# Variants of a minibinder against bleomycin resistance protein

The target was bleomycin resistance protein.

Target sequence: MVDHATPNLPSRDLDATVAFYDALGFEVGFHDPGWLVLQRGTLVLEFFPDPGMDPASSAASCCLRVDDLDGLYAVCAGAGIEETHLGWPRRHPPQVEDSGMRIAYVVDLDGNLLRLVQNPELED

Starting binder sequence: GLTRREQIEKKLDEFMATVYDKKMDKETAEEEFEIFLKENFPESEWEEIKKLFEDNLRIYLRYGI

Predicted starting complex, target first:
């Protein structure tokens, strides 16, 4: 509909990526052996196969800017992603950063970083 | 009981939490890790634990988490 940009993230196994993100409420928009598009409302993530990647070395990240950060974080918890400081996948709870923005983190099954950012409140 | 692998991961996770909480730079984290490793684990386990630490240190230095 309108011009936009989407993140492109590596995946060791596109089917595993579908399952991981399905637990977070993402649905398949497109899926073939070389390309995966996932959608959750207006959020769009794209993935490409990189079966030899090392998750500890992924430099891929993106922001998911959402109106309901606490709700999204609760979905991550309900999906069984551990709240830890070691390994992947894992999650870190929402905190207010020095910028004033409230941010939580998810490291996905392939070591990619999702910054879950609370959209500022709008005045009515 | 925890398995030996689970015991190792629990201790290392607690160590990494201190790295994160104290916002350690690379040099400090590596120096503290060497002490932690020698004080808590037999030498036969060091290679595996160093690998786990190095993997997670790389993530931490890149992302701050």
């Amino acid at each position: 509909m309108v011009d936009h940009a989407t993140p492109n993230l590596p995946s060791r196994d596109l089917d595993a990526t579908v399952a991981f993100y399905d637990a977070l409420g993402f649905e398949v928009g497109f899926h073939d052996p070389g390309w995966l598009v996932l959608q959750r409302g207006t959020l769009v993530l794209e993935f490409f196969p990189d079966p030899g990647m090392d998750p500890a070395s992924s430099a891929a990240s993106c922001c998911l800017r959402v109106d309901d950060l606490d709700g999204l974080y609760a979905v991550c918890a309900g999906a069984g992603i551990e709240e830890t400081h070691l390994g992947w996948p894992r999650r870190h709870p929402p905190q207010v950063e020095d910028s004033g923005m409230r941010i939580a983190y998810v490291v996905d099954l392939d070591g990619n970083l999702l910054r879950l950012v609370q959209n500022p409140e709008l005045e009515d | 009981g925890l398995t030996r692998r689970e015991q190792i991961e629990k201790k290392l996770d607690e160590f990494m939490a201190t790295v994160y909480d104290k916002k350690m730079d690379k040099e400090t984290a590596e120096e503290e890790f060497e002490i932690f490793l020698k004080e808590n684990f037999p030498e036969s386990e060091w290679e595996e634990i160093k690998k786990l630490f190095e993997d997670n240190l790389r993530i931490y230095l890149r992302y701050g988490i």

Every structure described here was modelled, and every binding outcome was predicted from those models rather than measured.

## Asn56Ala

Against the starting design, the Asn56Ala variant lost on predicted affinity. Asn56, in the binder's third helix, had rested against target Leu86 and hydrogen-bonded to the backbone of target Gly87. With alanine, the binder could not be placed reliably on the target. A methyl group cannot form that hydrogen bond and offers less packing surface, which probably accounted for the loss.

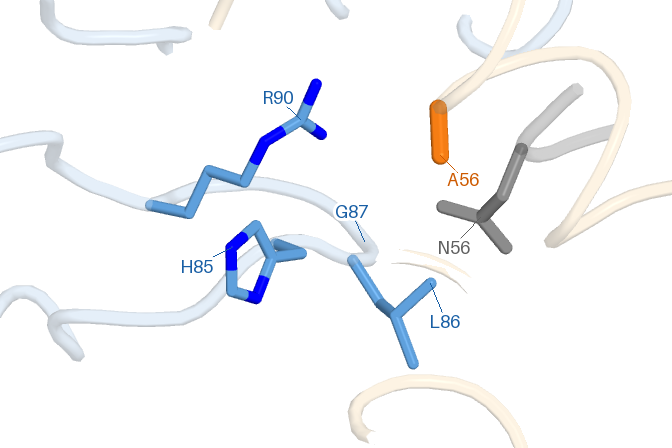
Binder swap Asn56Ala, with the old side chain in gray, the new one in orange and target His85, Leu86, Gly87 and Arg90 in blue. Each close-up shows one of several predicted models, with close polar atoms joined by dashes; only those that persist from model to model count as bonds in the text.

## Leu12Phe

With Leu12Phe in place, the target was predicted to be engaged less well than by the starting design. Leu12, in the binder's first helix, had made a hydrophobic contact with target Leu86, and the variant had no dependable binding geometry. Phenylalanine is also hydrophobic, so the likelier difficulty was the size or shape of its rigid ring.

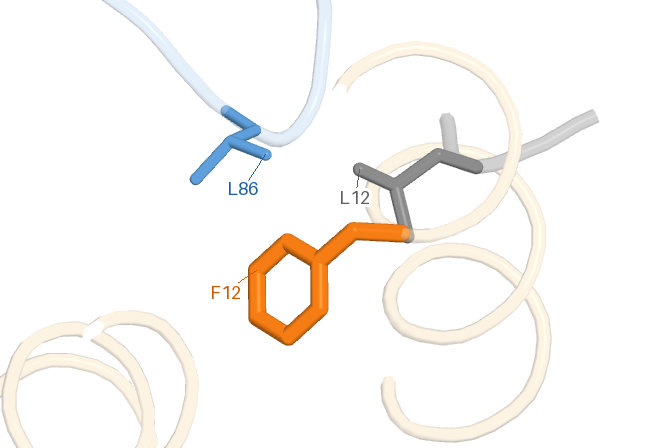
Binder swap Leu12Phe beside target Leu86.

## Asp13His

The binder was altered by Asp13His, and its predicted grip on the target loosened. In the first helix, binder Asp13 had accepted a hydrogen bond from the backbone of target His85. The variant's placement was uncertain, but a bulkier, mostly neutral ring was plausibly a poor substitute for the carboxylate in that bond.

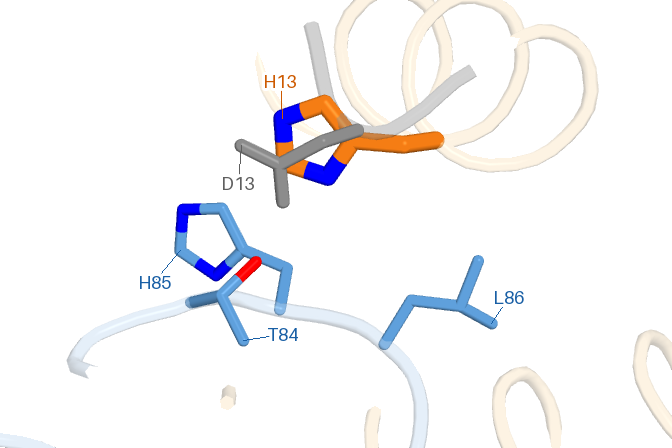
Binder swap Asp13His near target Thr84, His85 and Leu86.

## Asp55Glu and Asn56Lys

Against the starting design, the variant combining Asp55Glu and Asn56Lys lost heavily on predicted affinity. In the third helix, binder Asp55 had lain against target Ala56, while binder Asn56 had met target Leu86 and Gly87. No convincing complex emerged after the swaps. Both lengthened the side chain, and lysine also replaced a neutral amide with a positive charge, but their separate effects could not be distinguished.

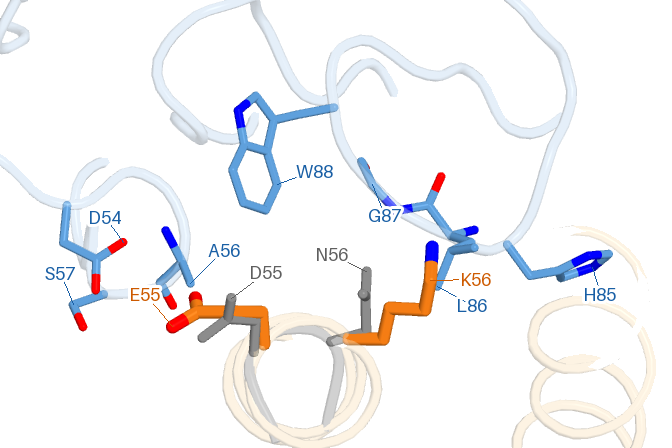
Binder swaps Asp55Glu and Asn56Lys, overlaid on the earlier design's pose, near target Ala56, Leu86, Gly87 and Trp88.

## Asp55Ile

With Asp55Ile in place, modelled engagement of the target was poorer than with the starting design. Binder Asp55 had touched target Ala56, a seemingly suitable partner for a hydrophobic residue, yet the isoleucine variant had no well-defined position on the target. The original contact did not explain the loss, although the site may suit a small, polar side chain.

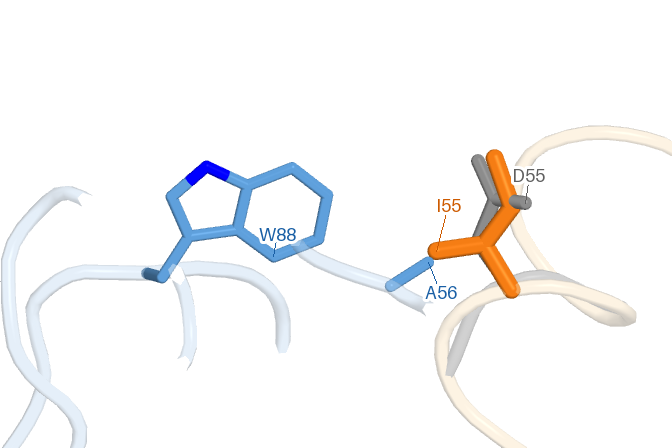
Binder swap Asp55Ile, overlaid on the earlier design's pose, with target Ala56 and Trp88.

## Asn56Ile

The Asn56Ile swap loosened the binder's computed grip and left its placement unresolved. Isoleucine could in principle have packed against target Leu86 as asparagine had, but its side chain cannot hydrogen-bond to the backbone of target Gly87. Together with the alanine result, this suggested that nonpolar surface was no replacement for the amide. The starting design remained the best design so far.

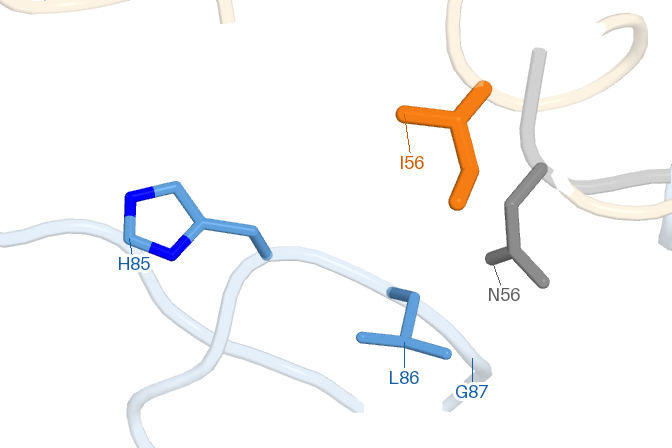
Binder swap Asn56Ile beside target His85, Leu86 and Gly87.

## Ile59Phe

Against the starting design, the Ile59Phe variant won on predicted affinity by a wide margin. Ile59, in the binder's third helix, had contacted target Ala56 and Trp88, whereas phenylalanine reached Val107 and Gly111 in the target's strands. Nearby, binder Tyr63 gained packing against target Ser58 and Ser61, and binder Arg62 lost its packing against target Ser58.

The larger, flat ring probably filled space that isoleucine could not reach, including the room left by the absence of a side chain on target Gly111. Ile59Phe was carried forward.

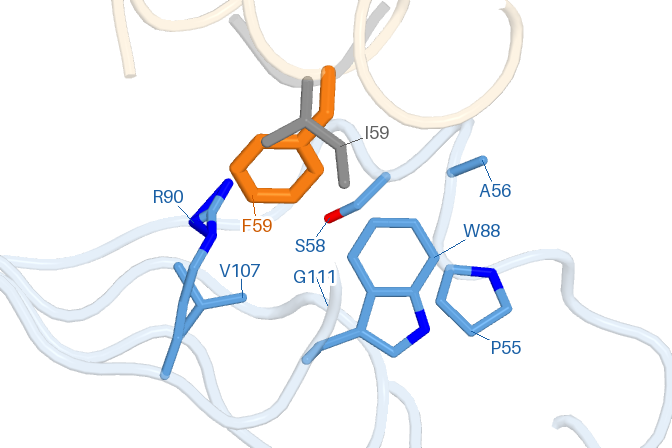
Binder swap Ile59Phe among target Ala56, Trp88, Arg90, Val107 and Gly111.

## Arg58Gln

With Arg58Gln in place, the target was predicted to be engaged about as well as by the best design so far. In that design, Arg58 of the binder's third helix formed a salt bridge with target Asp54 and leaned on target Ser57. Glutamine gave up the salt bridge and lay against target Ala56 and Ser57, while binder Tyr63 lost its packing on target Ser58. The charge pair was apparently dispensable, or was offset by the new packing. Arginine was retained.

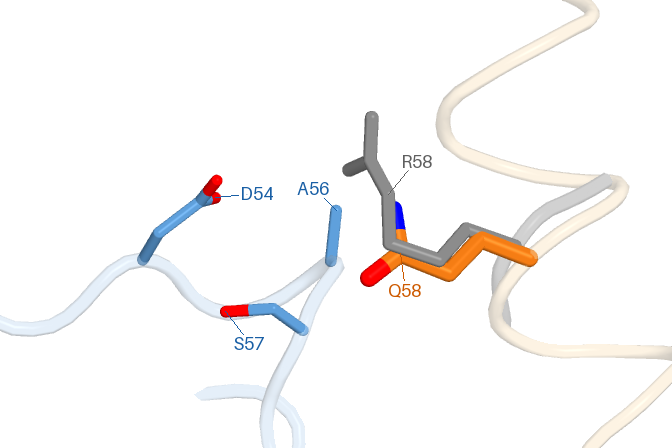
Binder swap Arg58Gln with target Asp54, Ala56 and Ser57.

## Asn56Glu

The binder was altered by Asn56Glu, and its predicted grip loosened sharply. Glutamate preserved the contacts with target Leu86 and Gly87 and added a salt bridge to target Arg90. However, binder Asp13 exchanged its hydrogen bond to the side chain of target His85 for one to the backbone of target Leu86. Binder Tyr20 also lost a hydrogen bond to the backbone of target His85 and its packing against target His92. Accommodating the longer, charged residue may have disturbed the first helix's fit by more than the salt bridge repaid.

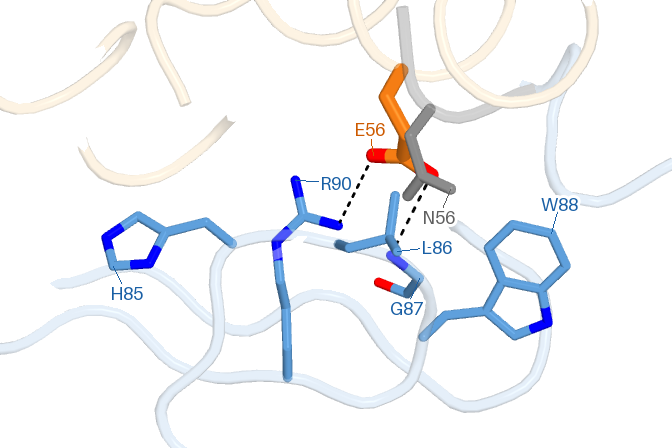
Binder swap Asn56Glu near target Leu86, Gly87 and Arg90.

## Ala17Ile

Against the best design so far, the Ala17Ile variant lost badly on predicted affinity. Ala17, in the binder's first helix, had sat against target His85, and no trustworthy arrangement was found with isoleucine. The helix probably approached the histidine too closely to admit a larger, branched side chain.

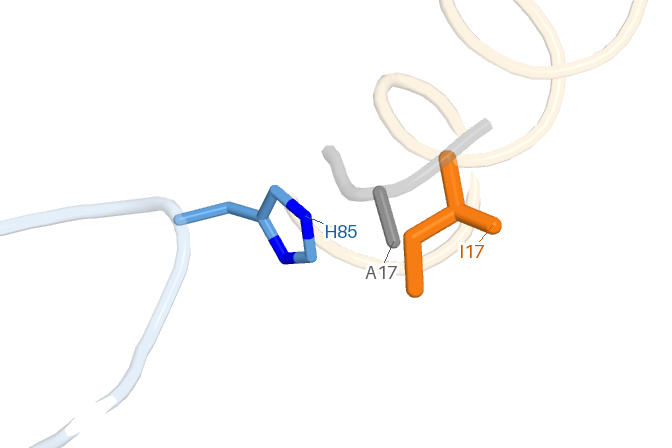
Binder swap Ala17Ile beside target His85.

## Asp55Gln and Phe59Leu

With Asp55Gln and Phe59Leu in place, computed engagement was far worse than with the best design so far. Binder Gln55 still met target Ala56, but binder Leu59 only grazed target Arg90 and Val107, in place of the ring's packing against target Val107 and Gly111.

The binder also shifted. Its Asp13 traded the bond to the side chain of target His85 for one to the backbone of target Leu86, and its Tyr63 gained contact with target Tyr105. Packing was lost between binder Tyr20 and target His92, and between binder Arg58 and target Ser57. Removal of the ring was a plausible cause, although neither swap was tested alone.

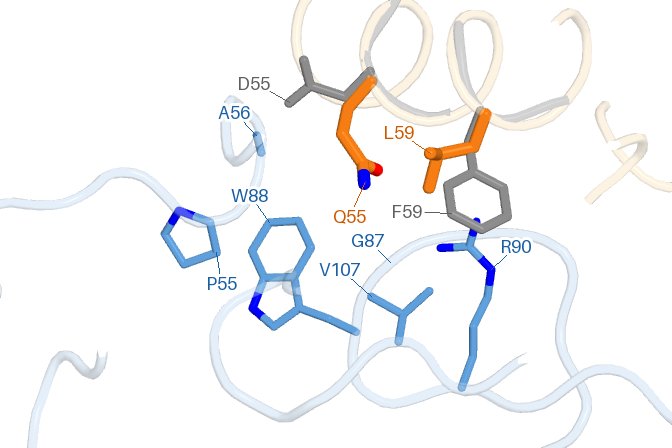
Binder swaps Asp55Gln and Phe59Leu, with the old binder overlaid on the new pose, near target Ala56, Trp88, Arg90 and Val107.

## Asp13Leu

The Asp13Leu swap greatly loosened the binder's modelled grip. In the best design so far, binder Asp13 hydrogen-bonded to both the backbone and the side chain of target His85. Leucine has a roughly similar branched shape but no polar side-chain atoms, and the variant could not be positioned with confidence. This pointed to hydrogen bonding as the main contribution of the position.

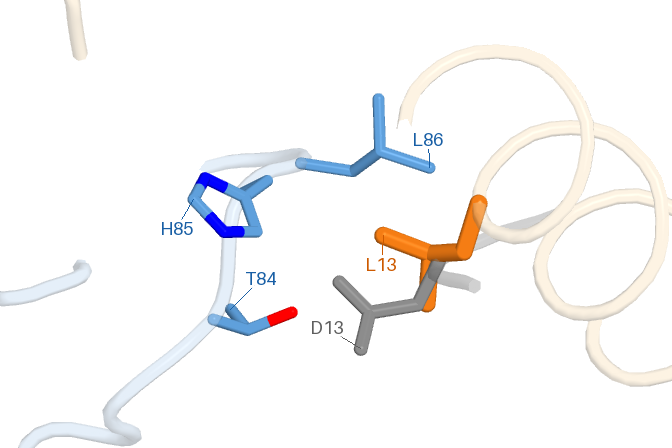
Binder swap Asp13Leu with target Thr84, His85 and Leu86.

## Asp13Glu

Against the best design so far, the Asp13Glu variant roughly tied on predicted affinity. Glutamate kept the hydrogen bonds to target His85, bonded to target Thr84 as well, and touched target Leu86. Meanwhile, binder Tyr20 lost its bond to the backbone of target His85 and its packing on target His92, and binder Tyr63 no longer packed against target Ser58. Set beside histidine and leucine, the result suggested that the carboxylate mattered more than its exact reach. Aspartate was retained.

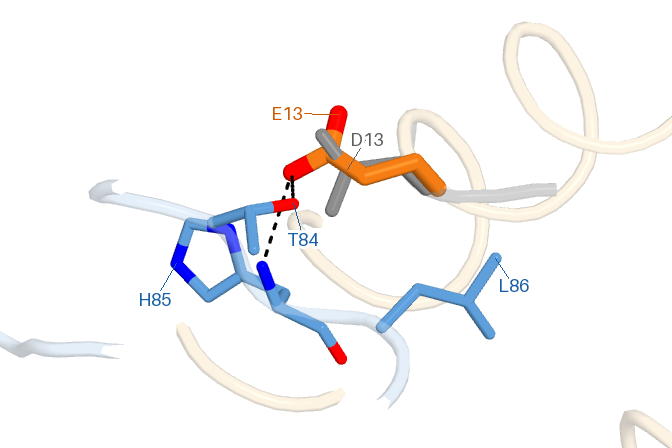
Binder swap Asp13Glu beside target Thr84, His85 and Leu86.

## Tyr63His

With Tyr63His in place, the target was predicted to be engaged better than by the best design so far. Tyr63, near the end of the binder's third helix, had hydrogen-bonded to target Ser58 and the backbone of target Ala60, and had packed against target Ser58, Ala59, Ser61 and Leu113. Histidine kept only the bond to the Ser58 backbone and the packing against Ala59 and Leu113.

Elsewhere, binder Asp13 gained a hydrogen bond to target Thr84, and the backbones of binder Phe59 and target Ala56 became hydrogen-bonded. Binder Tyr20 lost contact with target His92, and binder Arg62 lost its bond to the backbone of target Ser58. The smaller ring may have let the binder settle more favorably, since its own contacts did not explain the gain. Tyr63His was carried forward with Ile59Phe.

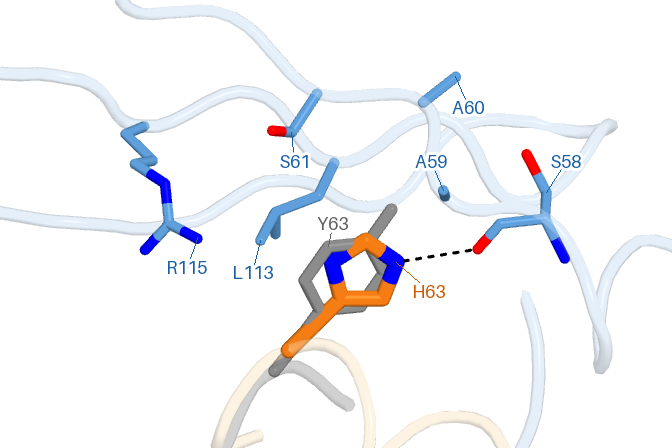
Binder swap Tyr63His among target Ser58, Ala59, Ala60, Ser61 and Leu113.

## Phe59Asn

The binder was altered by Phe59Asn, and its predicted grip loosened. Asparagine hydrogen-bonded to target Arg90 and the backbones of target Pro55 and Gly111. It stayed in contact with target Ala56 and Trp88, but lacked the ring's packing against target Val107 and Gly111. Binder Tyr20, Arg62 and His63 also gained contacts. The richer polar network evidently did not replace the aromatic packing, perhaps because polar groups must give up bonds to water when buried.

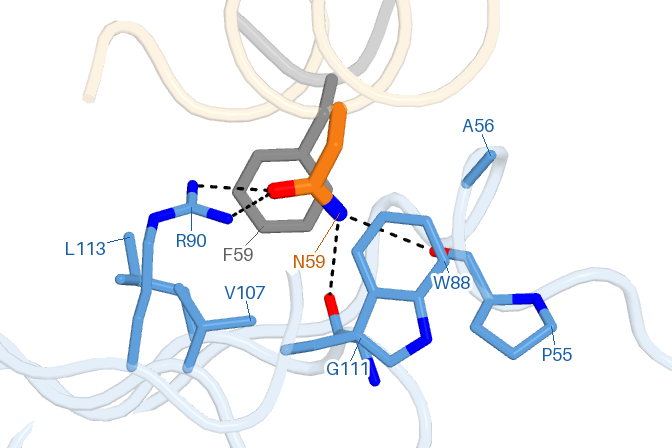
Binder swap Phe59Asn among target Pro55, Ala56, Trp88, Arg90, Val107 and Gly111.

## Asn56Asp

Against the best design so far, the Asn56Asp variant lost on predicted affinity. Aspartate retained the contacts with target Leu86 and Gly87. Binder Tyr20 gained packing on target His92 and binder Arg62 bonded to the backbone of target Ser57, while the backbone bond between binder Phe59 and target Ala56 disappeared. These changes gave no clear explanation. One possibility was that a neutral amide, able to donate as well as accept hydrogen bonds, suited this target loop better than a charged group of similar size.

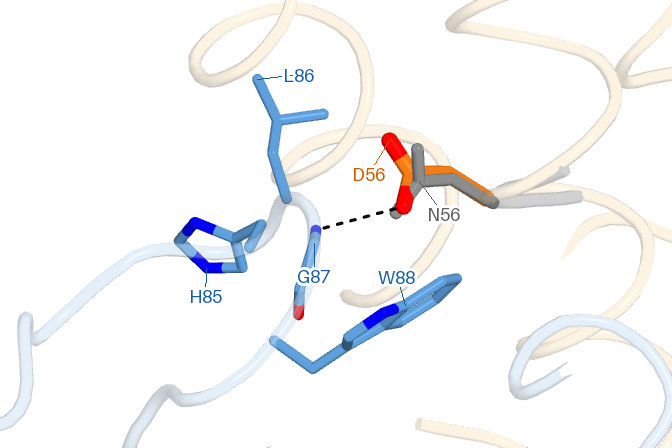
Binder swap Asn56Asp near target His85, Leu86, Gly87 and Trp88.

## Tyr20Ile and Arg62Ile

With Tyr20Ile and Arg62Ile in place, modelled engagement was better than with the best design so far. In the first helix, binder Tyr20 had only brushed target His85 and Tyr105, whereas isoleucine packed against His85. In the third helix, binder Arg62 had rested on target Ala59, whereas isoleucine covered target Ser57, Ser58 and Ala59. Compact hydrophobic side chains appeared to fit both surfaces more closely, but the gain could not be assigned to either swap. Both were carried forward.

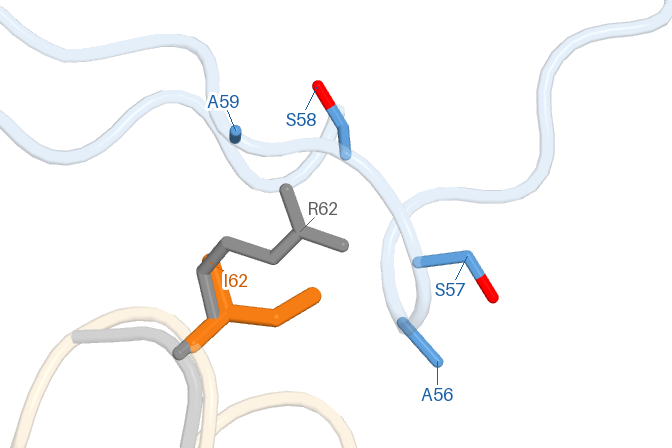
Binder swap Arg62Ile beside target Ala56, Ser57, Ser58 and Ala59.

## Asp55Trp

The Asp55Trp swap loosened the binder's computed grip. Despite its size, tryptophan made only glancing contact with target Ala56, against which aspartate had packed. Binder Arg58 gained a hydrogen bond to target Ser57, but binder Glu9 lost contact with target Leu86. As with isoleucine at this position, the added hydrophobic bulk seemed to find no useful place on the target, and the swap was not kept.

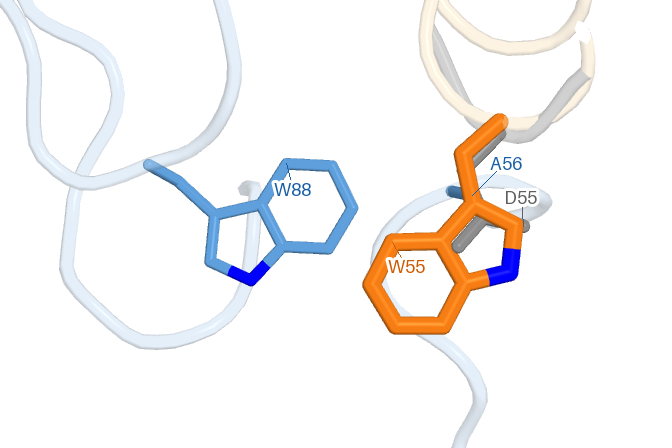
Binder swap Asp55Trp with target Ala56 and Trp88.

## The final design

The best design overall carried Tyr20Ile, Ile59Phe, Arg62Ile and Tyr63His. It was predicted to bind far better than the starting design, and its interface was modelled with confidence.

Final binder sequence: GLTRREQIEKKLDEFMATVIDKKMDKETAEEEFEIFLKENFPESEWEEIKKLFEDNLRFYLIHGI

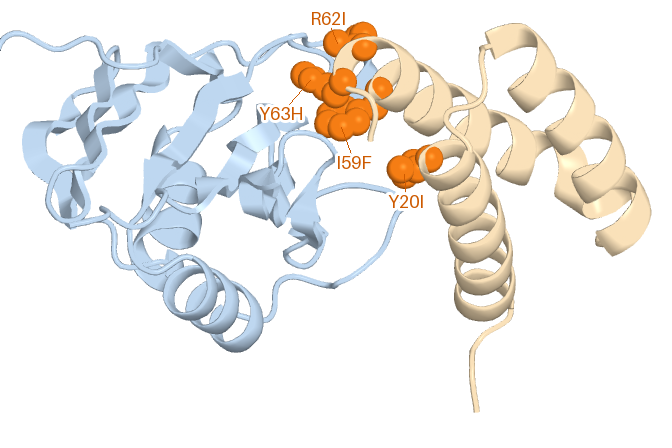
The final complex, with the target in pale blue, the binder in pale orange and the side chains that differ from the start as orange spheres.

## What the predictions favored

The predictions favored a binder that held the target loop from Thr84 to Trp88 with specific polar groups and close packing. Binder position 13 needed a carboxylate, either aspartate or glutamate, to bond with target His85. At binder position 56, facing target Leu86 and Gly87, asparagine outranked every replacement tried. Leucine was preferred to phenylalanine at binder position 12, and alanine strongly to isoleucine at position 17.

The largest predicted gain came from phenylalanine at binder position 59, reaching target Val107 and Gly111. Histidine was preferred to tyrosine at binder position 63, and isoleucines at positions 20 and 62 were favored as a pair. Binder position 58 accepted arginine or glutamine about equally.

The changes to avoid in the binder were extra bulk at positions 12 and 17, large hydrophobic residues in place of Asp55, and loss of the carboxylate at 13, the amide at 56 or the aromatic ring at 59. Added salt bridges or hydrogen bonds did not improve predicted affinity when they came at the expense of these features.